Interviewer: The target is a thioesterase domain-containing protein from Sphingomonadaceae, possibly just one domain of it: MVLAETTASVAGLLTLDPARETAVGMEINANHMRPVADGWVTATARPEARQRITQVWTVRITDDAGRLVCISRVTLAVIPLERGAPANKG

The starting design is a 93-residue minibinder: MSPEEKLRKELRRAFRELIEAVRKGEKKVVVKLFEELYANDEDGGGSLLFVLDSIEFDDGTVTISIFPDRNYDSEAFLEMVANTLREVIRENQ

Here is the predicted structure of the unmutated complex.
């Protein structure tokens, strides 16, 4: 499930202003359709719902032949960063 | 530098590029990583563990392609990818 979560997290964070908001995982569901075979594995996160405080992504993981290996629903919570308070920006 | 430290360094660079491009309003961004992880990187000998080709962003859709070796625990690697992104986000404030 890490690939699905990673892909969705990247997708979710890219839709936000990283100076103001972040996204953290709330829930992940997965259905494993096929075992992973040798070769390339491609994960694609597509948006299903993007609300102000919640995002839902569908992640499809396919093998070299384009067959569905896993389908996952990832829910991210959008939370504000504490920019108004002192923060370690490095 | 360990193979994981090197890969994390490249991931940080790639994520900074992705975030900056998306913030500027670019709809399509491809960051080429093409990082190969070998079992014994310092010695130069060993087996290819996996390849991370690229991270692609296309108008809200993100695609990540990897070539995992079935004997390597890619979960540990992918956790590092997720953690690295969270770190970059925290630093880019």
């Amino acid at each position: 499930m890490v690939l699905a979560e990673t892909t969705a997290s990247v997708a979710g964070l890219l839709t936000l202003d990283p100076a103001r908001e972040t996204a953290v995982g709330m829930e992940i569901n997965a259905n494993h359709m096929r075992p992973v075979a040798d070769g390339w594995v491609t994960a694609t996160a597509r948006p299903e719902a993007r609300q102000r405080i919640t995002q839902v992504w569908t992640v499809r993981i396919t093998d070299d032949a384009g067959r569905l290996v896993c389908i996952s629903r990832v829910t991210l919570a959008v939370i504000p960063l504490e920019r108004g308070a002192p923060a370690n920006k490095g | 530098m360990s193979p994981e430290e090197k890969l994390r360094k490249e991931l940080r660079r790639a994520f900074r590029e992705l975030i900056e491009a998306v913030r500027k309003g670019e709809k399509k961004v491809v960051v080429k990583l093409f990082e190969e992880l070998y079992a014994n990187d310092e010695d130069g000998g060993g087996s290819l563990l996996f390849v991370l080709d690229s991270i692609e962003f296309d108008d809200g859709t993100v695609t990540i392609s990897i070539f995992p070796d079935r004997n390597y625990d890619s979960e540990a690697f992918l956790e590092m990818v997720a953690n690295t992104l969270r770190e970059v986000i925290r630093e880019n404030q």

Where do they meet?

Designer: Every structure and binding effect here comes from computation, not measurement. The binder's third strand pairs with the target strand carrying Val41, Ala43 and Ala45, extending the sheet. Its second helix lies along the target's Val2, Leu3, Thr6, Val10 and Leu13 and reaches the loop at Pro18. Its second strand meets the target's Trp40 and Leu14. This design is our initial reference, the running best on which each step is built and against which it is judged.

Interviewer: Does Arg23Lys make the binder stick better?

Designer: No, predicted binding stays roughly where it was. Arg23, in the binder's first helix, rests against the target's Pro18. The shorter lysine keeps the charge but finds no steady partner, which suggests that contact is worth little.

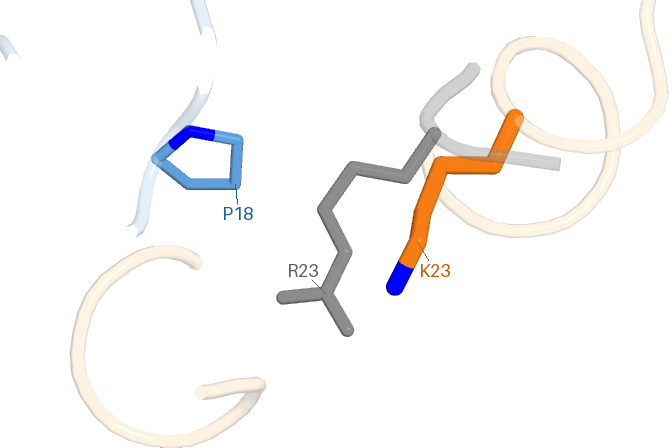
Arg23Lys near target Pro18, with the old side chain in gray, the new one in orange and target residues in blue. In every panel, a dashed line is a polar contact in that particular model; the discussion ignores those that don't recur across predictions.

Interviewer: True or false: Arg23Lys/Leu78Tyr weakens the binder.

Designer: False; its computed binding barely shifts. Lys23 again lets go of the target's Pro18. In the second helix, Tyr78 does what leucine did, covering target Val2 and Leu3 and keeping a backbone hydrogen bond to Thr6. The ring seems to fit without adding anything.

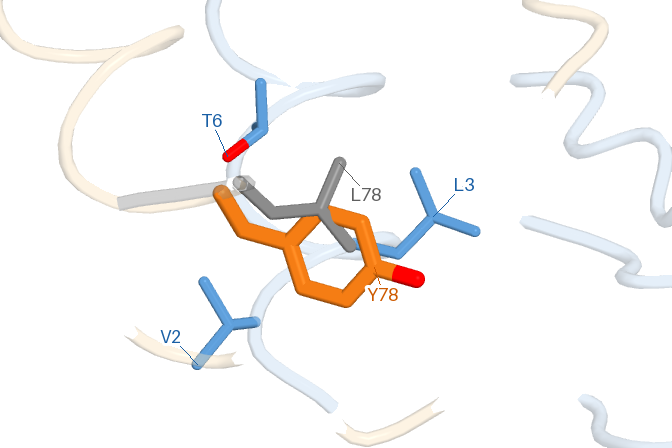
Leu78Tyr with target Val2, Leu3 and Thr6.

Interviewer: Should Ile89Asn go into the affinity-maturation round?

Designer: Optional; predicted binding seems unaffected. Ile89, late in the second helix, touches the target's Leu13 and Pro18. The polar asparagine keeps only Pro18, at no evident cost. The starting design remains the reference.

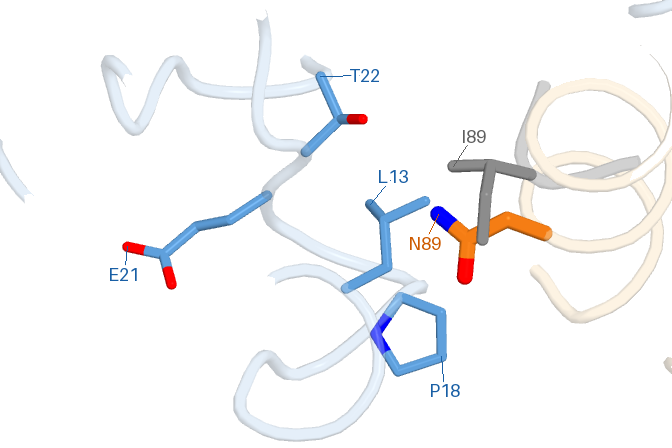
Ile89Asn with target Leu13, Pro18, Glu21 and Thr22.

Interviewer: Does Val22Leu tighten the binder's hold?

Designer: No, the modelled hold is about the same. This first-helix position only grazes the target's Leu14, even with the longer leucine. Nearby, binder Leu85 gains contact with that residue, but the small rearrangements bring no net benefit.

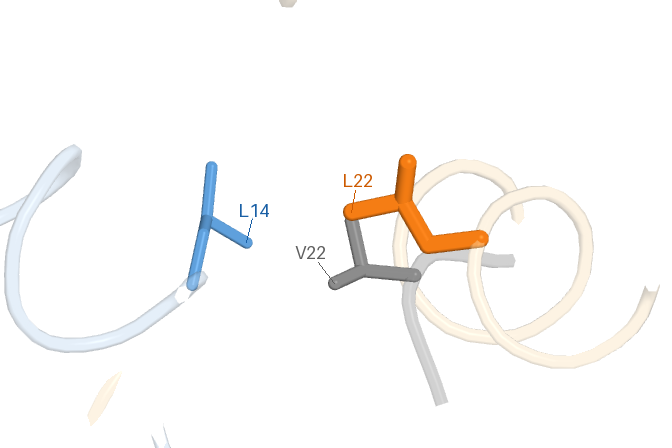
Val22Leu beside target Leu14.

Interviewer: True or false: Pro68Val makes it a weaker binder.

Designer: False, it is predicted to become stronger. Pro68, in the pairing strand, leans on the target's Val41, but proline has no backbone NH to donate. Valine has one and suits a strand, and it forms a backbone hydrogen bond with target Gly39. Longer strand pairing is the likely gain. Binder Arg70 also reaches target Asp38, and Arg86 bonds to the backbone of target Ala23, although binder Asp69 now sits near the like-charged Asp38. This becomes the reference.

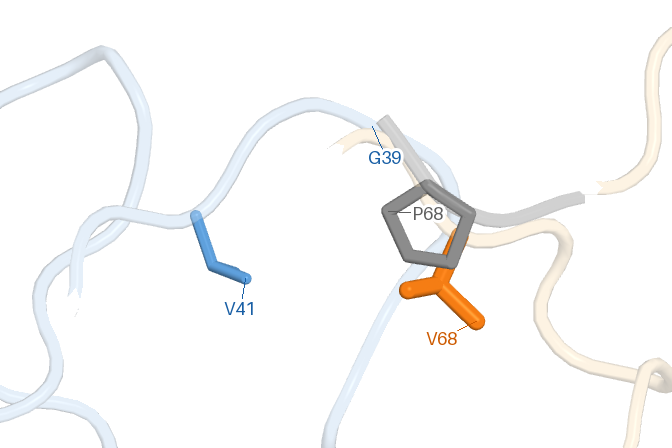
Pro68Val with target Gly39 and Val41.

Interviewer: Should Phe67Lys go into the maturation round?

Designer: No; it is expected to undermine binding. Phe67, also in the pairing strand, lies over the target's Gly39 and Trp40. Lysine reaches both, but a flexible, charged chain probably covers that surface less well than a flat ring. The bond from binder Arg86 to target Ala23 also disappears.

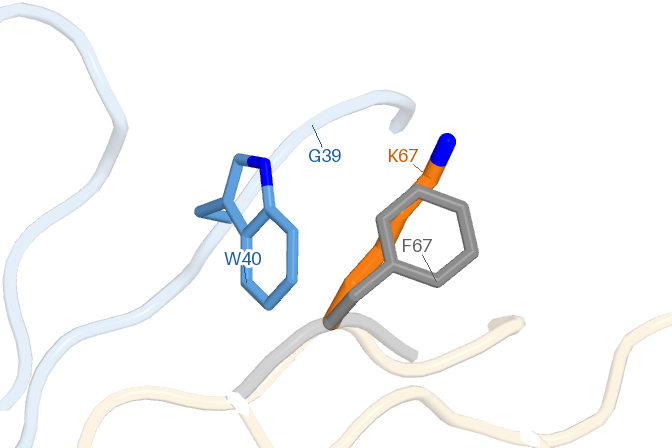
Phe67Lys with target Gly39 and Trp40.

Interviewer: Does Thr61Asp improve binding?

Designer: No, it makes predicted binding worse. Thr61, early in the pairing strand, touches the target's Arg46, and aspartate turns that into a salt bridge. Meanwhile binder Arg86 loses target Ala23, and Ile89 loses target Pro18. An exposed ion pair competes with water and may be worth too little to offset such changes.

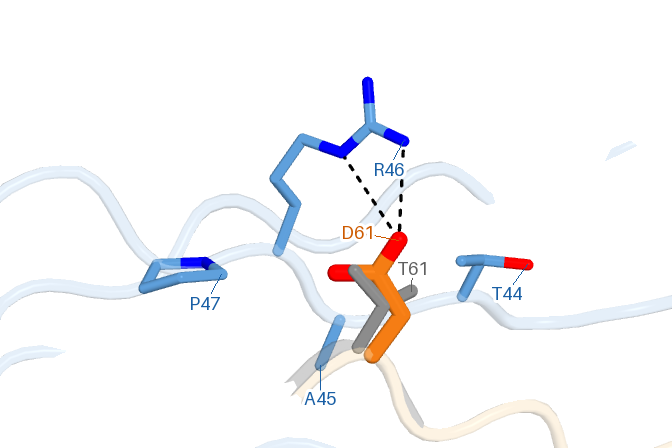
Thr61Asp with target Thr44, Ala45, Arg46 and Pro47.

Interviewer: True or false: Ser65Arg/Ile66Val weakens binding.

Designer: False, the computed binding is stronger. Both sit midway along the pairing strand. Ser65 only brushes the target's Val41 and Thr42 in the reference, whereas arginine lies along target Trp40 and forms a salt bridge with target Asp64. Val66 keeps isoleucine's contact with target Leu3 and its backbone bond to Val41, though it no longer packs against that residue. The arginine's contacts are a plausible explanation, but the substitutions arrive together, so neither can take the credit. Both join the reference.

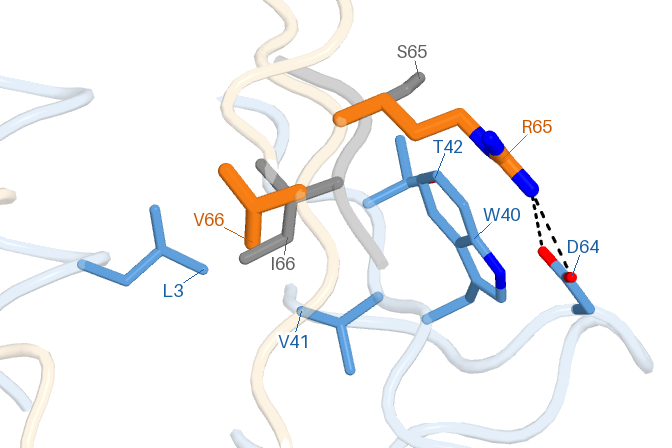
Ser65Arg/Ile66Val with target Leu3, Trp40, Val41, Thr42 and Asp64.

Interviewer: Should Ile89Met go into the maturation round?

Designer: Yes; it boosts predicted binding. Methionine meets the same target residues as isoleucine, Leu13 and Pro18, so the contacts alone don't explain the gain. Since asparagine was tolerated here, hydrophobicity seems not to be essential, but a longer, flexible chain may fit the junction of helix and loop more closely. Met89 is carried forward.

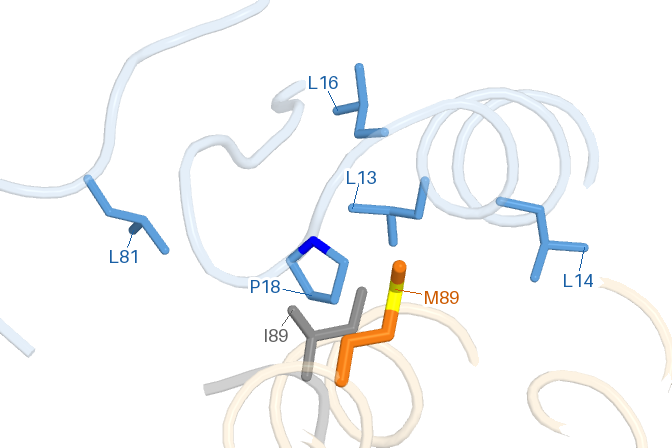
Ile89Met with target Leu13, Leu14, Leu16, Pro18 and Leu81.

Interviewer: Does Val66Ala/Gln93Glu make the binder stick better?

Designer: No, predicted binding is far worse. Ala66 keeps the backbone bond to target Val41 but no longer reaches Leu3. At the binder's tail, Gln93 touches target Ala19, while glutamate has no lasting contact. A gap beside Leu3 is a reasonable suspect, though this step cannot separate the two effects.

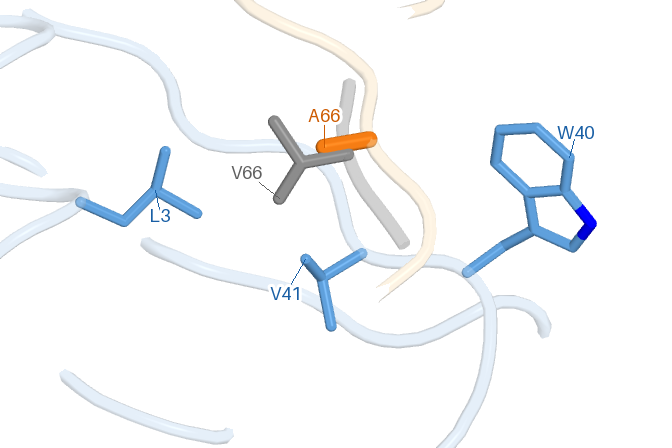
Val66Ala with target Leu3, Trp40 and Val41.

Interviewer: True or false: Asp53Leu makes the binder weaker.

Designer: False; modelled binding hardly moves, although the pose does. Asp53, in the second strand, sits against the target's Trp40, and leucine fails to hold that contact despite being more hydrophobic. Binder Val51 also leaves Trp40, Val66 leaves target Leu3, and Arg65 trades its salt bridge for a hydrogen bond to target Thr42. The shifted arrangement offers no advantage, so Asp53 stays.

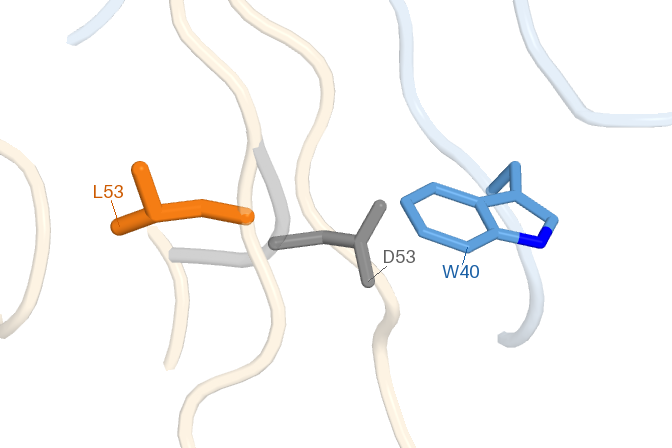
Asp53Leu near target Trp40.

Interviewer: Should Phe67Asn go into the maturation round?

Designer: No; it is predicted to undermine binding severely. Asparagine still touches the target's Gly39 and Trp40, but offers a small polar amide in place of a broad ring. Binder Asp69 also comes close to target Asp38 again. Taken with the lysine result, this suggests the patch needs aromatic coverage, and that mere contact is not enough.

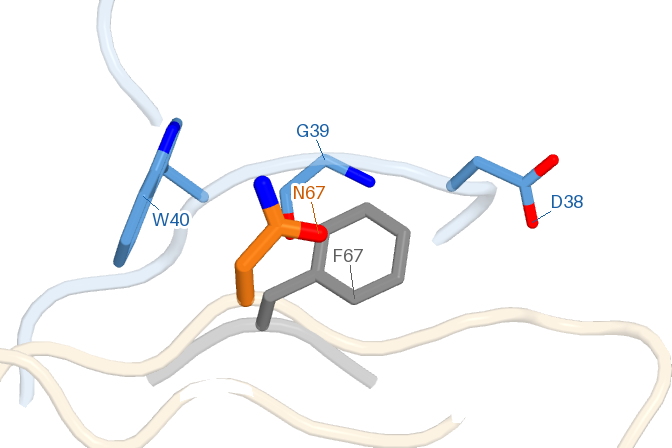
Phe67Asn with target Asp38, Gly39 and Trp40.

Interviewer: Does Thr61Asp improve binding on the current reference?

Designer: No, this time predicted binding stays about level. Aspartate rests against the target's Arg46 as threonine does, with no salt bridge. A substitution's effect can depend on its background, but in neither setting does a negative charge here help. Thr61 stays.

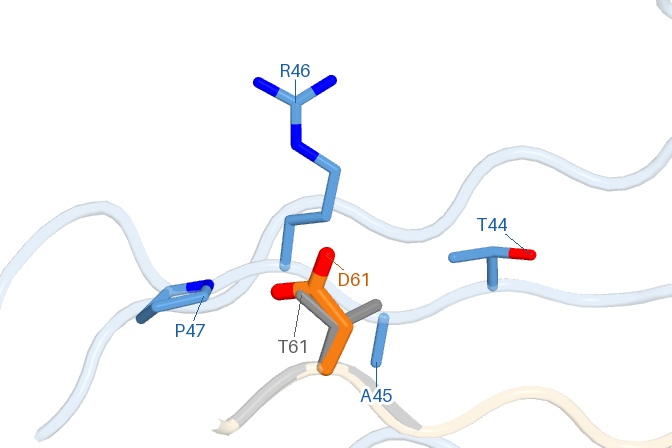
Thr61Asp with target Thr44, Ala45, Arg46 and Pro47.

Interviewer: True or false: Val51Gln/Phe57Tyr/Leu85Gln weakens the binder.

Designer: False, it becomes stronger in the prediction. In the second strand, Gln51 keeps valine's contact with target Trp40, and Tyr57 meets target Leu14 as phenylalanine does. In the second helix, Gln85 retains leucine's packing against target Val10 and Leu13 and adds a hydrogen bond to the Val10 backbone. Glutamine can do both because its amide sits on a nonpolar stem. Binder Arg70 also gains a backbone bond to target Asp38. No substitution is isolated, so the gain belongs to the set, and all three enter the reference.

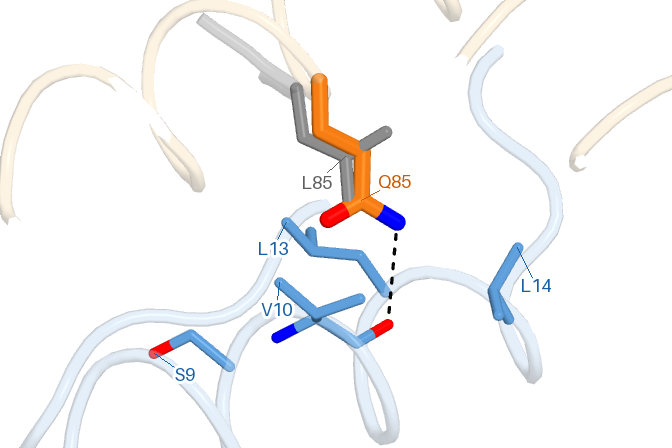
Leu85Gln with target Ser9, Val10, Leu13 and Leu14.

Interviewer: Should Arg23Lys go into the maturation round on this background?

Designer: Optional; computed binding again seems unaffected. Arg23 now only skims the target's Pro18, and lysine makes no stable contact. The position appears peripheral, and arginine stays.

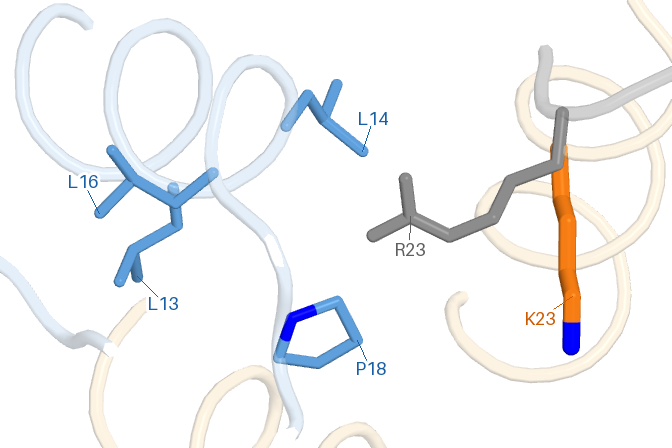
Arg23Lys with target Leu13, Leu14, Leu16 and Pro18.

Interviewer: Does Thr63Ile make the binder hold on better?

Designer: No, expected binding is much the same. Thr63, in the pairing strand, hydrogen-bonds to the target's Thr44, and isoleucine replaces that bond with nonpolar contact. Both side chains are beta-branched and suit a strand, so it may be an even trade. The reference is unchanged.

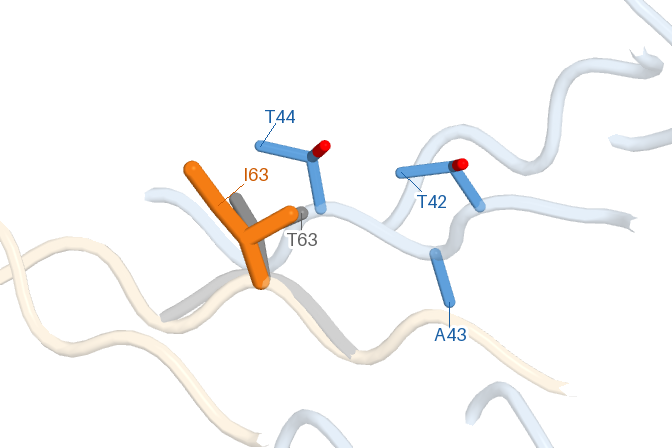
Thr63Ile with target Thr42, Ala43 and Thr44.

Interviewer: True or false: Ile55Met/Thr61Trp/Val68Ser weakens the binder.

Designer: True, it is predicted to become far weaker. Met55, in the second strand, loses isoleucine's faint contact with target Val10. Trp61 lies against target Thr44 and Arg46, which threonine only brushes. Ser68 keeps the backbone bond to target Gly39, touches Val41 and bonds to the Ala37 backbone. Yet binder Glu75 and Leu78 both come away from target Val2, and Arg70 loses its bond to target Asp38. The new contacts may come at the expense of overall fit, but no single substitution can be blamed.

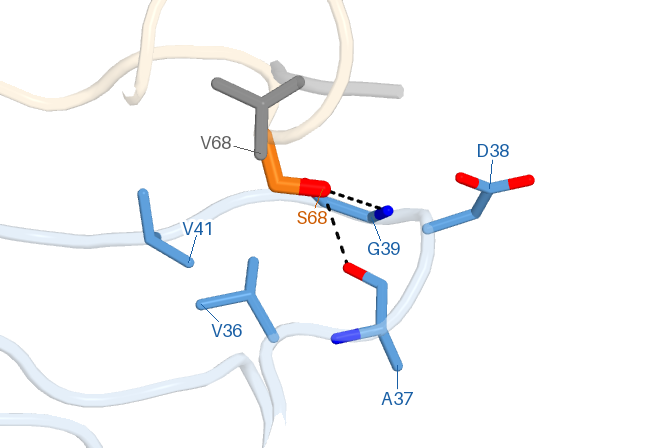
Val68Ser with target Val36, Ala37, Asp38, Gly39 and Val41.

Interviewer: Should Phe67Tyr/Arg86Phe go into the maturation round?

Designer: Optional; predicted binding seems unchanged. Tyr67 covers the target's Gly39 and Trp40 like phenylalanine, consistent with a preference for a ring. In the second helix, Phe86 keeps contact with target Leu13 and exchanges arginine's hydrogen bond to the Ala23 backbone for contact with Pro18 and Thr22. These changes may simply balance, and neither is kept.

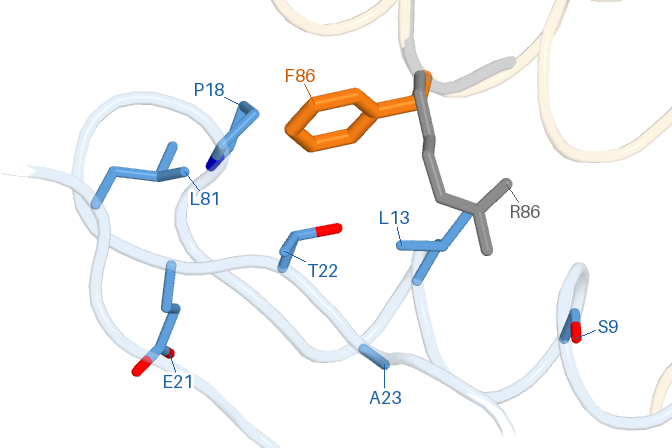
Arg86Phe with target Leu13, Pro18, Thr22 and Ala23.

Interviewer: Which design comes out best overall?

Designer: The one carrying Val51Gln/Phe57Tyr/Ser65Arg/Ile66Val/Pro68Val/Leu85Gln/Ile89Met. It is predicted to bind far better than the start, with a confidently modelled interface: MSPEEKLRKELRRAFRELIEAVRKGEKKVVVKLFEELYANDEDGGGSLLFQLDSIEYDDGTVTIRVFVDRNYDSEAFLEMVANTQREVMRENQ

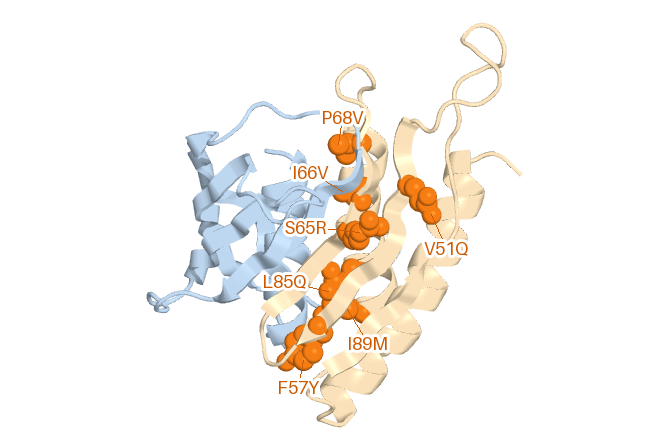
The whole final complex, with the target in pale blue, the binder in pale orange and the side chains that differ from the start as orange spheres.

Interviewer: What does this target want from a binder?

Designer: The predictions favor an extended strand pairing, with binder residues 62, 64, 66 and 68 bonding to the backbone of target Ala45, Ala43, Val41 and Gly39. Valine suits position 68 better than proline. Position 67 wants an aromatic ring over target Gly39 and Trp40. The best design also has arginine at 65, reaching target Trp40 and Asp64, and valine at 66, large enough to touch target Leu3.

Along the target helix, they favor keeping binder Leu78 against Val2 and Leu3 and placing methionine at 89 between target Leu13 and Pro18. Gln85, which both packs and hydrogen-bonds, is favored in company with Gln51 and Tyr57. Binder positions 22, 23 and 63 tolerate the substitutions tried.

They argue against lysine or asparagine at 67, and against the combinations Val66Ala/Gln93Glu and Ile55Met/Thr61Trp/Val68Ser. Aspartate at 61 brings no predicted benefit, even when it forms a salt bridge with target Arg46.